# Designing a nanobody against a LAGLIDADG homing endonuclease

The target is a LAGLIDADG homing endonuclease from Coccomyxa viridis.

Target sequence: MGRYQHKMDSEDIVDKLRYVAGFFDIAGDARIEKGTRLLVSIDRPLASRPNLMRIKEMFGGLVLPSTRGWCVWKVYDDDAIRFVRFIKPHTRIKRRQLEAAEGFSMPASDIRLRRAA

Starting nanobody, numbered sequentially rather than by an antibody scheme: QVQLQESGGGLVQAGGSLRLSCAASGRTLSIPIMGWFRQAPGKEREFVAAIYTVDGSTYDADSVKGRFAISRDNAKNTVYLQMNSLKPEDTAVYYCAASERFFGPGDAEKYDYWGQGTQVTVSS

A model of the two together, with the target as the first chain:
């Protein structure tokens, strides 16, 4: 069977989400900073900065130097909520962390309140 | 590459209804968000509504809340804008737009693909 016939269209965005979920499972963190702000971060060696820039392109946020030889991608608030929401179904190791972060953040039905603000 | 084609615009009396369609073609499954913007003469393009393709959640601008509803037919790669209780101030060219990124829905500069626009005119 020709593998060129598999579902490339449905896998394009899903493949990207699975790719990012893999990075999050290995090196990601989601937490409520100072009790009020959702922060999502991924810490990687500087050699992996291009991968973090790809994540920034998809989800916004910032890529910053951290400790020597390392860099971090960070995203806050609504951008972090979107990250958690769309990445969680594709995580395997850190899904419970994302579920906890989602429980303290905004459920999908409350997206309107944040848009209105 | 994604192409967007709007249809369904026209002239309608105030209080009336209209449904806009946006047919997407090309690499459409790479698109996490599609939306509608509008531009009246002499005004800046403004956000109307958007839908996330992955989970179907929607955003609406406050100016159209309760009157307009965005929806999507996944099988046909088509997004709809149901417009009810139309007012003369809804008169504008309506544009379909799509982004390959997961940014919030209201910033027109974040959308990568745009349709040609369809005119909606609401008479008093």
């Amino acid at each position: 069977m020709g593998r060129y016939q598999h579902k490339m269209d449905s896998e394009d965005i899903v493949d990207k989400l699975r790719y990012v979920a893999g990075f999050f499972d290995i090196a990601g963190d989601a937490r409520i900073e100072k009790g009020t702000r959702l922060l999502v971060s991924i810490d990687r060696p500087l050699a992996s900065r291009p991968n973090l820039m790809r994540i920034k392109e998809m989800f916004g946020g910032l890529v910053l130097p951290s400790t020597r030889g390392w860099c971090v991608w960070k995203v806050y608030d609504d951008d972090a909520i979107r990250f958690v929401r769309f990445i969680k179904p594709h995580t395997r190791i850190k899904r419970r962390q994302l579920e906890a972060a989602e429980g303290f953040s905004m459920p999908a039905s409350d997206i309107r309140l944040r848009r209105a603000a | 590459q994604v192409q967007l084609q709007e249809s369904g615009g026209g002239l309608v009396q105030a209080g009336g209804s209209l449904r806009l369609s946006c047919a997407a073609s090309g690499r459409t499954l790479s698109i996490p968000i599609m939306g509608w913007f509008r531009q009246a003469p002499g005004k800046e393009r403004e956000f109307v509504a958007a839908i996330y393709t992955v989970d179907g959640s929607t955003y609406d601008a406050d100016s159209v809340k309760g009157r307009f509803a965005i929806s999507r037919d996944n099988a046909k790669n088509t997004v709809y804008l149901q417009m009810n209780s139309l007012k003369p101030e809804d008169t504008a060219v309506y544009y379909c737009a799509a982004s390959e990124r997961f940014f919030g829905p209201g910033d027109a500069e974040k959308y990568d693909y745009w349709g040609q626009g369809t005119q909606v005119t609401v008479s008093s």

Nothing here has been measured in a lab; all structures and effects on binding are computed predictions.

## Round 1: Positions 29 and 103

Problem: The binder's Leu29, in CDR1, rests on target Asp9 and Ser10 and shares a backbone hydrogen bond with Ile13. Its Phe103, in CDR3, grazes target Met58 and Arg82. What happens with Leu29 to Phe and Phe103 to Trp?

Solution: Predicted binding is stronger, and this becomes the running best. Phe29 keeps the backbone bond and lies against target Asp12. Trp103 contacts target Phe59 and Gly60 and hydrogen-bonds to the Glu57 backbone. Elsewhere, binder Tyr52, Arg101 and Phe102 gain interactions with target Arg82, Glu57 and Lys16, respectively. Tryptophan's ring NH, which phenylalanine lacks, may help, but this round cannot separate the substitutions.

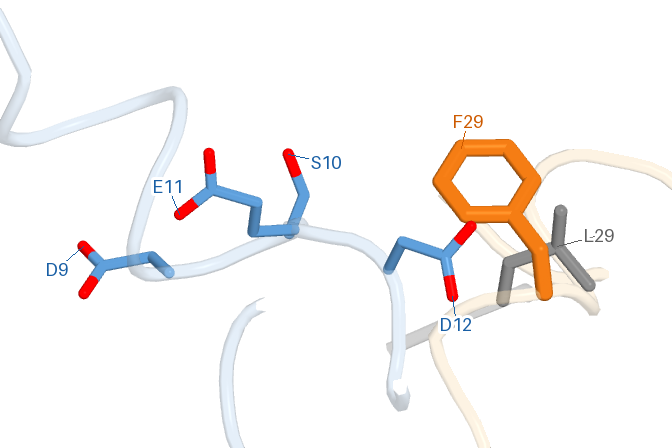
Leu29 to Phe near target Asp9 through Asp12, with the old side chain gray, the new one orange and target residues blue. Dashes in these pictures mark polar contacts in a single prediction; the text counts only contacts that most of the models share.

## Round 2: Position 105

Problem: Pro105, in the binder's CDR3, has no consistent contact with the target. What does Pro105 to Tyr do?

Solution: The modelled interaction gets stronger, so Tyr105 is carried forward. It only brushes target Arg82, while binder Val54 loses contact with target Leu17. These contacts do not explain the gain.

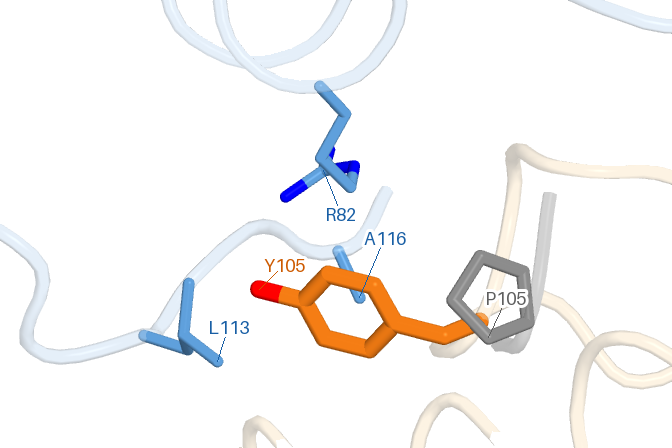
Pro105 to Tyr, with target Arg82, Leu113 and Ala116.

## Round 3: Position 27

Problem: The binder's Arg27, in CDR1, sits against target Ser10. How does Arg27 to Phe fare?

Solution: It is predicted to weaken binding greatly, and Arg27 stays. No reliable bound structure emerges. This stretch of the target is acidic, so removing a positive charge may be costly.

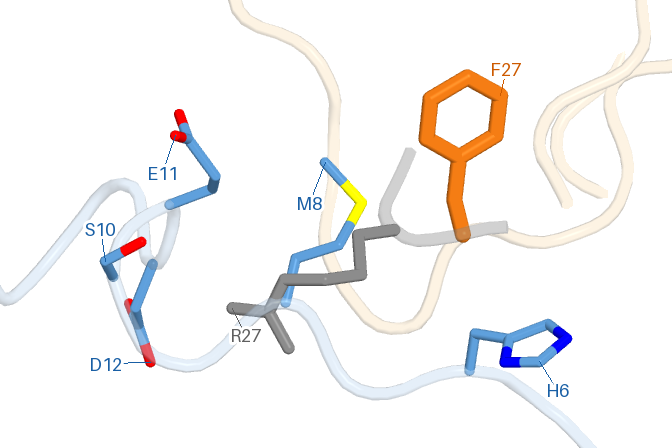
Arg27 to Phe, with target Ser10, Glu11 and Asp12.

## Round 4: Positions 102 and 105

Problem: The binder's Phe102, in CDR3, nestles among target Ile13, Lys16, Leu17, Met58, Phe59 and Phe86, with a backbone hydrogen bond to Met58. Its Tyr105 skims target Arg82. What follows from Phe102 to Ile and Tyr105 to Pro?

Solution: Predicted binding is far weaker, and neither is kept. The nanobody cannot be placed with confidence. The pair undoes an earlier gain and removes a ring from a hydrophobic patch, and either could contribute.

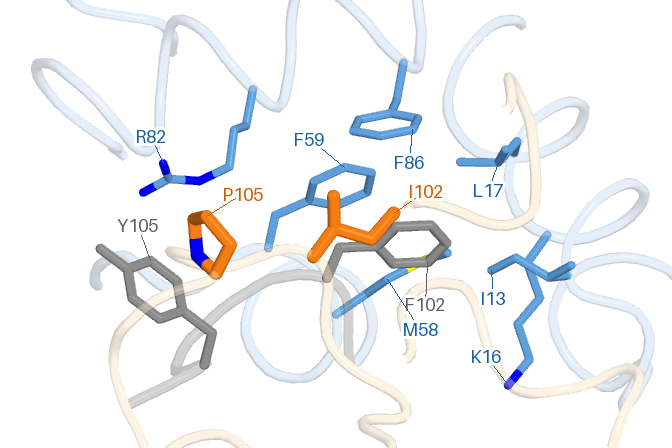
Phe102 to Ile and Tyr105 to Pro, with target Ile13, Met58, Phe59, Arg82 and Phe86.

## Round 5: Positions 102 and 103

Problem: Binder Phe102 covers that hydrophobic patch, and its neighbor Trp103 meets target Glu57, Phe59 and Gly60. What about Phe102 to Leu with Trp103 to Pro?

Solution: The modelled interaction gets much weaker, so the running best stands. The new contacts are uncertain. Losing both rings probably reduces packing, and proline may distort the loop, but the effects cannot be told apart.

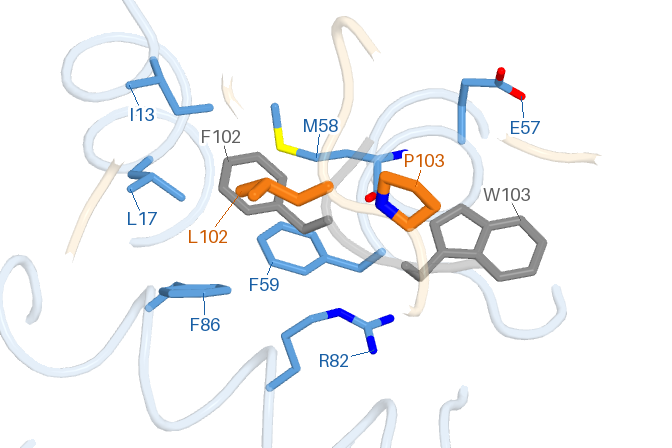
Phe102 to Leu and Trp103 to Pro, with target Glu57, Met58, Phe59 and Phe86.

## Round 6: Position 29

Problem: The binder's Phe29 leans on target Asp12 and bonds to the Ile13 backbone. What does the reversal, Phe29 to Leu, do?

Solution: Predicted binding is essentially unchanged, and Phe29 remains. Leucine keeps the backbone bond but loses the packing, while binder Arg27 gains a salt bridge to target Asp12. Since either side chain serves, Trp103 is the likelier source of the gain in round 1.

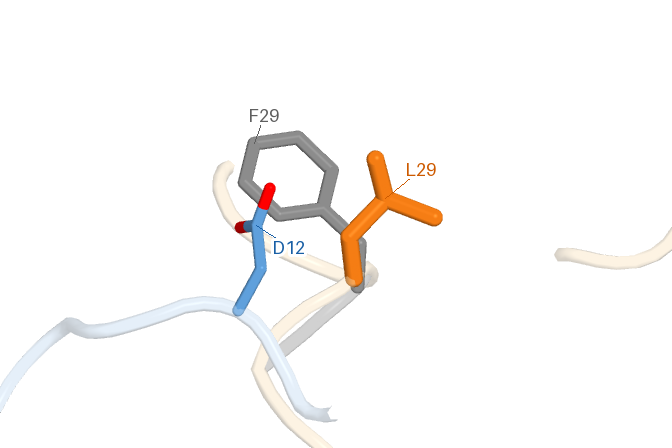
Phe29 to Leu beside target Asp12.

## Round 7: Positions 30 and 102

Problem: The binder's Ser30, in CDR1, lightly contacts target Glu11, Asp12, Ile13 and Lys16, while its Phe102 occupies the hydrophobic patch. How do Ser30 to Ile and Phe102 to Ile fare together?

Solution: They are predicted to weaken binding sharply and are dropped. There is no trustworthy structure to inspect. The missing ring is a plausible cause, though Ile30 may contribute.

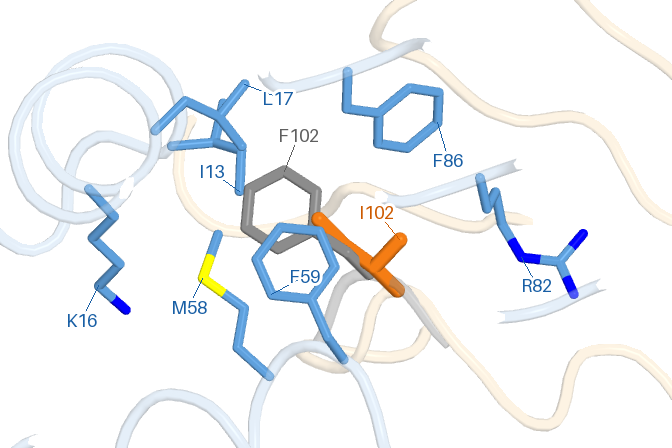
Phe102 to Ile, with target Ile13, Leu17, Met58, Phe59 and Phe86.

## Round 8: Position 59

Problem: Tyr59, in the binder's CDR2, hydrogen-bonds to target Arg82. What is the effect of Tyr59 to Trp?

Solution: Predicted binding is much weaker, so tyrosine stays. The bound arrangement is unresolved, but tryptophan is bulkier and has no hydroxyl, suggesting that tyrosine's particular shape and polar tip suit this spot.

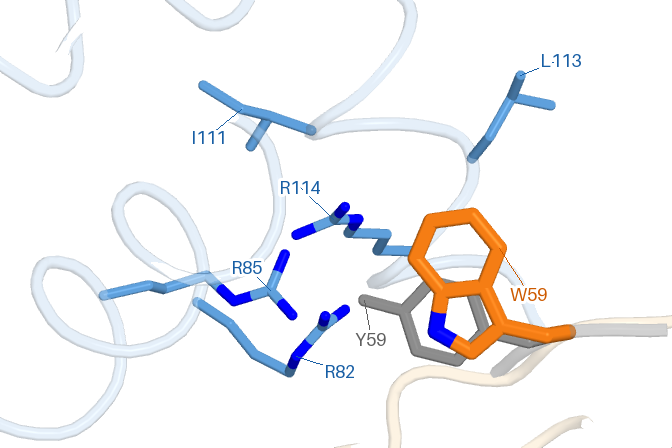
Tyr59 to Trp, with target Arg82, Arg85, Ile111 and Leu113.

## Round 9: Positions 30 and 106

Problem: Binder Ser30 grazes target Glu11 and nearby residues, and Gly106 in CDR3 has no stable target contact. What comes of Ser30 to Arg with Gly106 to Ile?

Solution: The modelled interaction stays about level, and neither is adopted. Arg30 rests against target Glu11, while Ile106 finds no lasting partner. Bringing opposite charges together yields no salt bridge here, which may be why little changes.

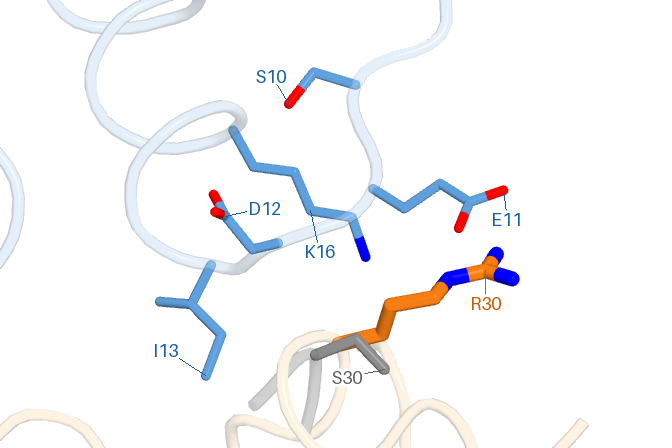
Ser30 to Arg, with target Glu11, Asp12, Ile13 and Lys16.

## Round 10: Positions 104 and 105

Problem: In the binder's CDR3, Gly104 makes no regular target contact and Tyr105 just reaches target Arg82. What happens with Gly104 to Met and Tyr105 to Val?

Solution: Predicted binding is far weaker, leaving the running best in place. No dependable complex is predicted. Glycine allows backbone turns that other residues resist, so the loop's shape may suffer, but losing the tyrosine could also matter.

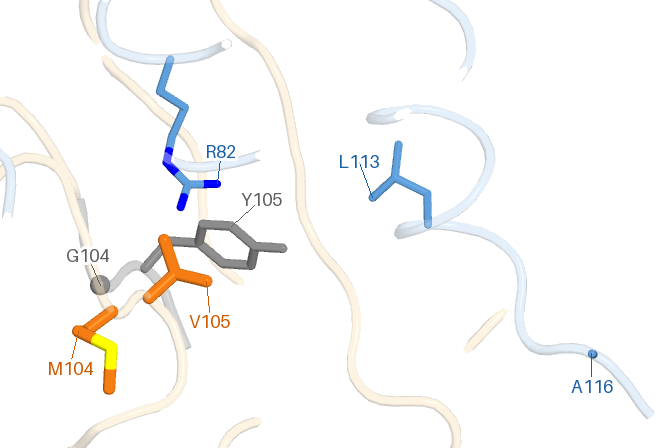
Gly104 to Met and Tyr105 to Val, with target Arg82, Leu113 and Ala116.

## Round 11: Position 59

Problem: Binder Tyr59 has its hydrogen bond to target Arg82. How does Tyr59 to Ser compare?

Solution: The modelled interaction gets much weaker, and Tyr59 is retained. Serine also hydrogen-bonds to target Arg82, so that bond alone does not explain the result. Taken with the tryptophan variant, this suggests that tyrosine's size and geometry matter.

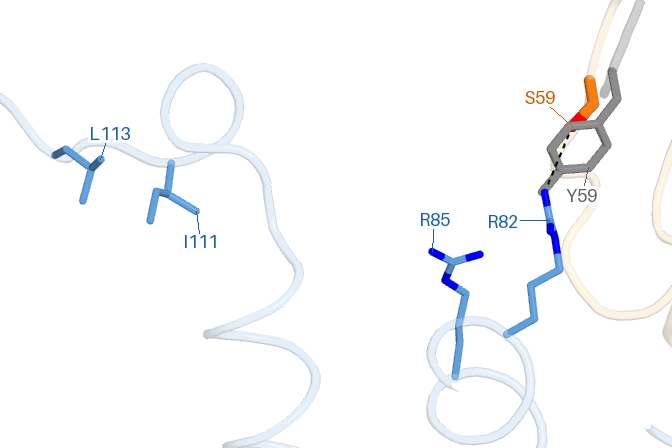
Tyr59 to Ser, with target Arg82, Arg85, Ile111 and Leu113.

## Round 12: Position 32

Problem: Pro32, in the binder's CDR1, presses against target Ile13. What does Pro32 to Ala do?

Solution: It is predicted to strengthen binding, and Ala32 joins the running best. Alanine makes only glancing contact with target Ile13, so added contact there is not the explanation. A smaller, less constrained residue may let the surrounding loops settle better.

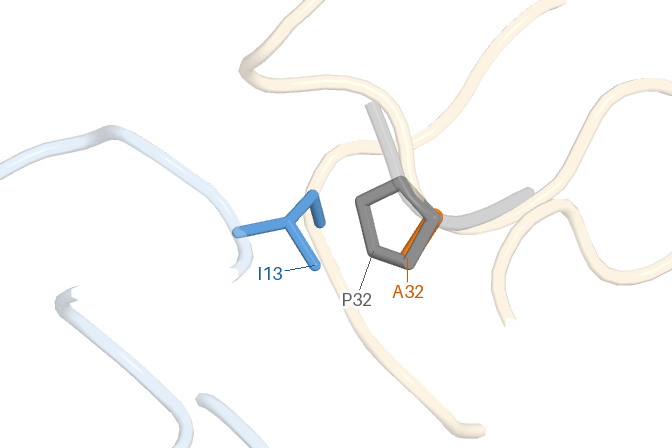
Pro32 to Ala beside target Ile13.

## Round 13: Positions 55 and 103

Problem: The binder's Asp55, in CDR2, forms a salt bridge with target Arg85 and touches Phe86. Its Trp103 engages target Glu57, Phe59 and Gly60. What follows from Asp55 to Ala and Trp103 to Pro?

Solution: Predicted binding is far weaker, and both are discarded. The nanobody's placement is uncertain. Alanine cannot form the salt bridge and proline lacks tryptophan's hydrogen bond donor, so either loss could be responsible.

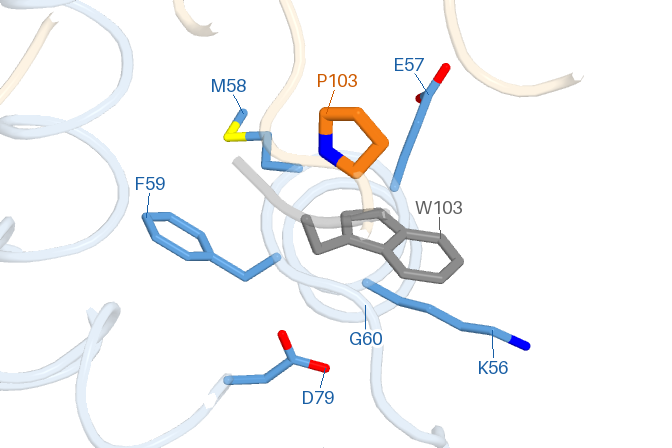
Trp103 to Pro, laid onto the earlier design's pose, with target Glu57, Phe59 and Gly60.

## Round 14: Positions 30 and 105

Problem: Binder Ser30 now skims target Glu11, Ile13 and Lys16, and binder Tyr105 brushes target Arg82. What about Ser30 to Ile with Tyr105 to Val?

Solution: The modelled interaction gets weaker, so the running best holds. Ile30 lies against target Glu11, Val105 has no persistent contact, and binder Phe102 loses touch with target Lys16. Giving up Tyr105 may be the cost, though the pair leaves that open.

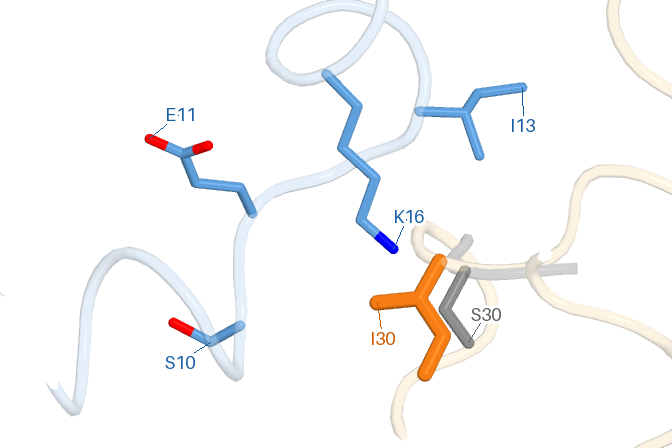
Ser30 to Ile, with target Ser10, Glu11, Ile13 and Lys16.

## Round 15: Position 102

Problem: Binder Phe102 contacts target Ile13, Lys16, Leu17, Met58, Phe59 and Phe86. What does Phe102 to Ile do by itself?

Solution: It is predicted to weaken binding greatly and is not kept. Isoleucine retains the backbone bond to target Met58 but loses Lys16 and Leu17 and picks up Arg82 as the nanobody shifts. Binder Arg27 and Ser30 gain contacts with target Glu11. Meanwhile, binder Tyr59 loses its bond to target Arg82, and binder Glu100 its salt bridge to target Lys16. The broad, flat ring seems to seat the whole interface in a way that a branched side chain cannot.

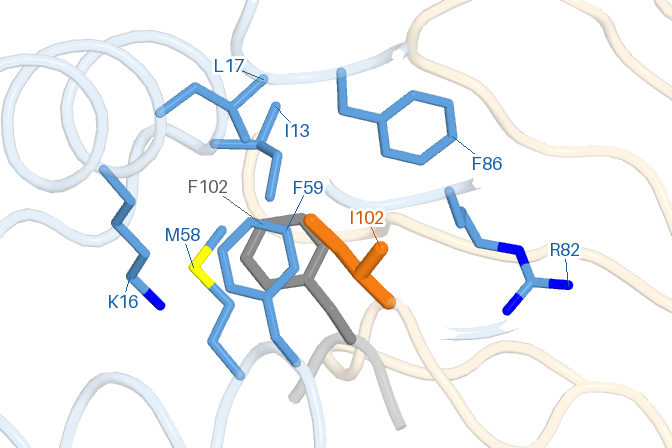
Phe102 to Ile, with target Lys16, Leu17, Met58, Arg82 and Phe86.

## Round 16: Positions 30 and 55

Problem: Binder Ser30 grazes target Glu11, Ile13 and Lys16, while binder Asp55 pairs with target Arg85 and touches Phe86. How do Ser30 to Arg and Asp55 to Gly fare?

Solution: Predicted binding is much weaker, and neither carries forward. Arg30 just reaches target Ile13, and Gly55 holds no steady contact. Binder Tyr59 loses its bond to target Arg82, while target Lys16 loses its salt bridge to binder Glu100 and its packing with Phe102. Arg30 appears tolerated in round 9, so losing Asp55 is the likelier cause, though it is not isolated.

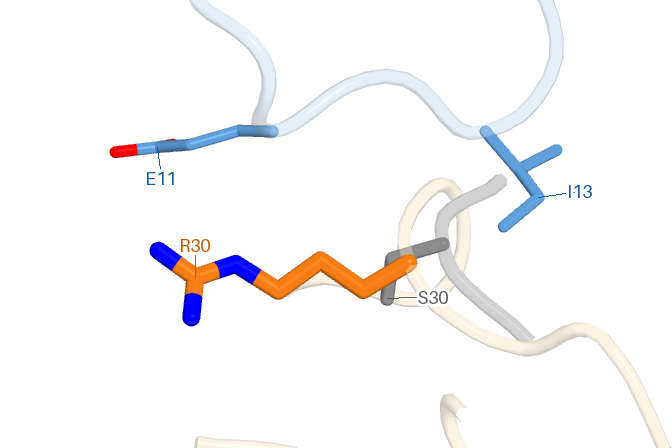
Ser30 to Arg, with target Glu11 and Ile13.

## Round 17: Position 32

Problem: The binder's Ala32 is in faint contact with target Ile13. What is the effect of Ala32 to Met?

Solution: The modelled interaction gets far weaker, so alanine stays. Methionine also only grazes target Ile13, and the contacts offer no explanation. With alanine ahead of both proline and methionine, room here may be limited.

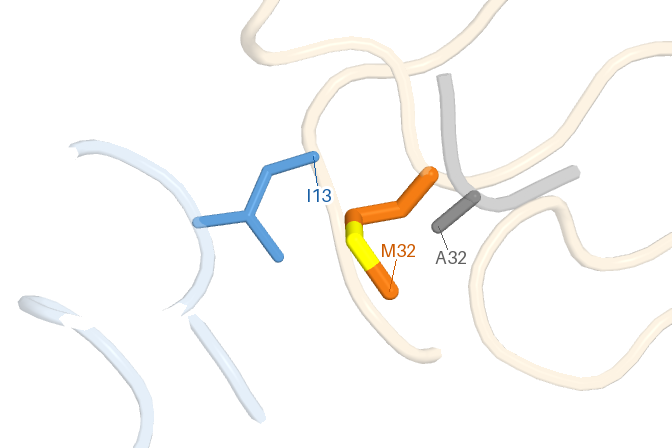
Ala32 to Met beside target Ile13.

## Round 18: Position 102

Problem: Binder Phe102 spans the hydrophobic patch and bonds to the backbone of target Met58. What happens with Phe102 to Ala?

Solution: Predicted binding is far weaker, and Phe102 remains. Alanine keeps the backbone bond and touches target Phe59 and Phe86, but no longer packs against Ile13, Lys16, Leu17 or Met58. The nanobody moves, and its Val54 meets target Ile13. A methyl group is probably too small to fill the ring's space.

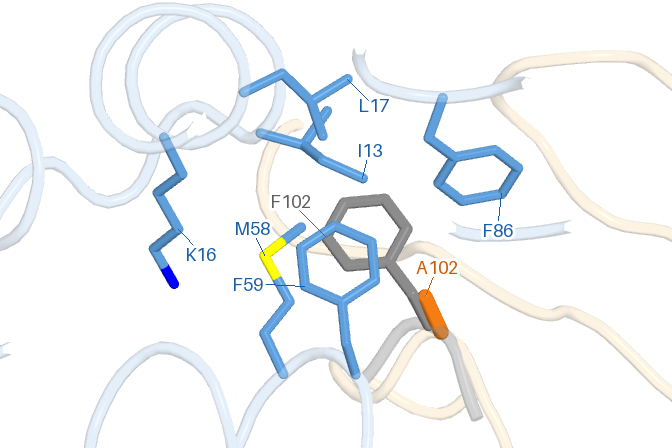
Phe102 to Ala, with target Ile13, Lys16, Leu17, Met58, Phe59 and Phe86.

## What this target wants from a binder

The best design overall comes from round 12 and carries Leu29 to Phe, Pro32 to Ala, Phe103 to Trp and Pro105 to Tyr. Its predicted binding is far stronger than the starting nanobody's, and its interface is modelled with confidence.

Final sequence: QVQLQESGGGLVQAGGSLRLSCAASGRTFSIAIMGWFRQAPGKEREFVAAIYTVDGSTYDADSVKGRFAISRDNAKNTVYLQMNSLKPEDTAVYYCAASERFWGYGDAEKYDYWGQGTQVTVSS

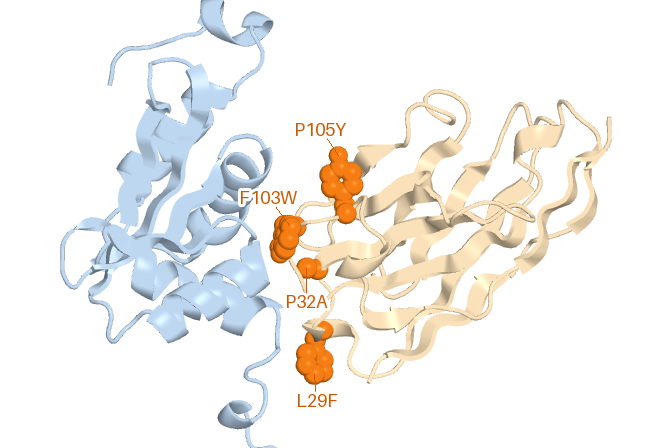
The final complex, with the target pale blue, the binder pale orange and side chains that differ from the start as orange spheres.

The predictions favor an aromatic anchor in CDR3 against this largely helical site. Binder Phe102 covers the patch around target Ile13, Leu17, Met58, Phe59 and Phe86. Beside it, binder Trp103 supplies both a broad ring and a hydrogen bond to the target's Glu57 backbone.

Around that anchor, they favor polar partners for the target's positive charges: binder Asp55 for target Arg85, binder Glu100 for target Lys16, and binder Tyr52 and Tyr59 for target Arg82. The case for Tyr52 and Glu100 rests on modelled contacts alone. Binder position 29 accepts Phe or Leu, both keeping the backbone bond to target Ile13. A small alanine at 32 and a tyrosine at 105 are preferred despite little direct contact.

The predictions argue against smaller aliphatic residues at binder position 102, Trp or Ser at 59, Met at 32 and Phe at 27. On the less direct evidence of paired substitutions, they also favor leaving Asp55, Trp103 and Gly104 in place.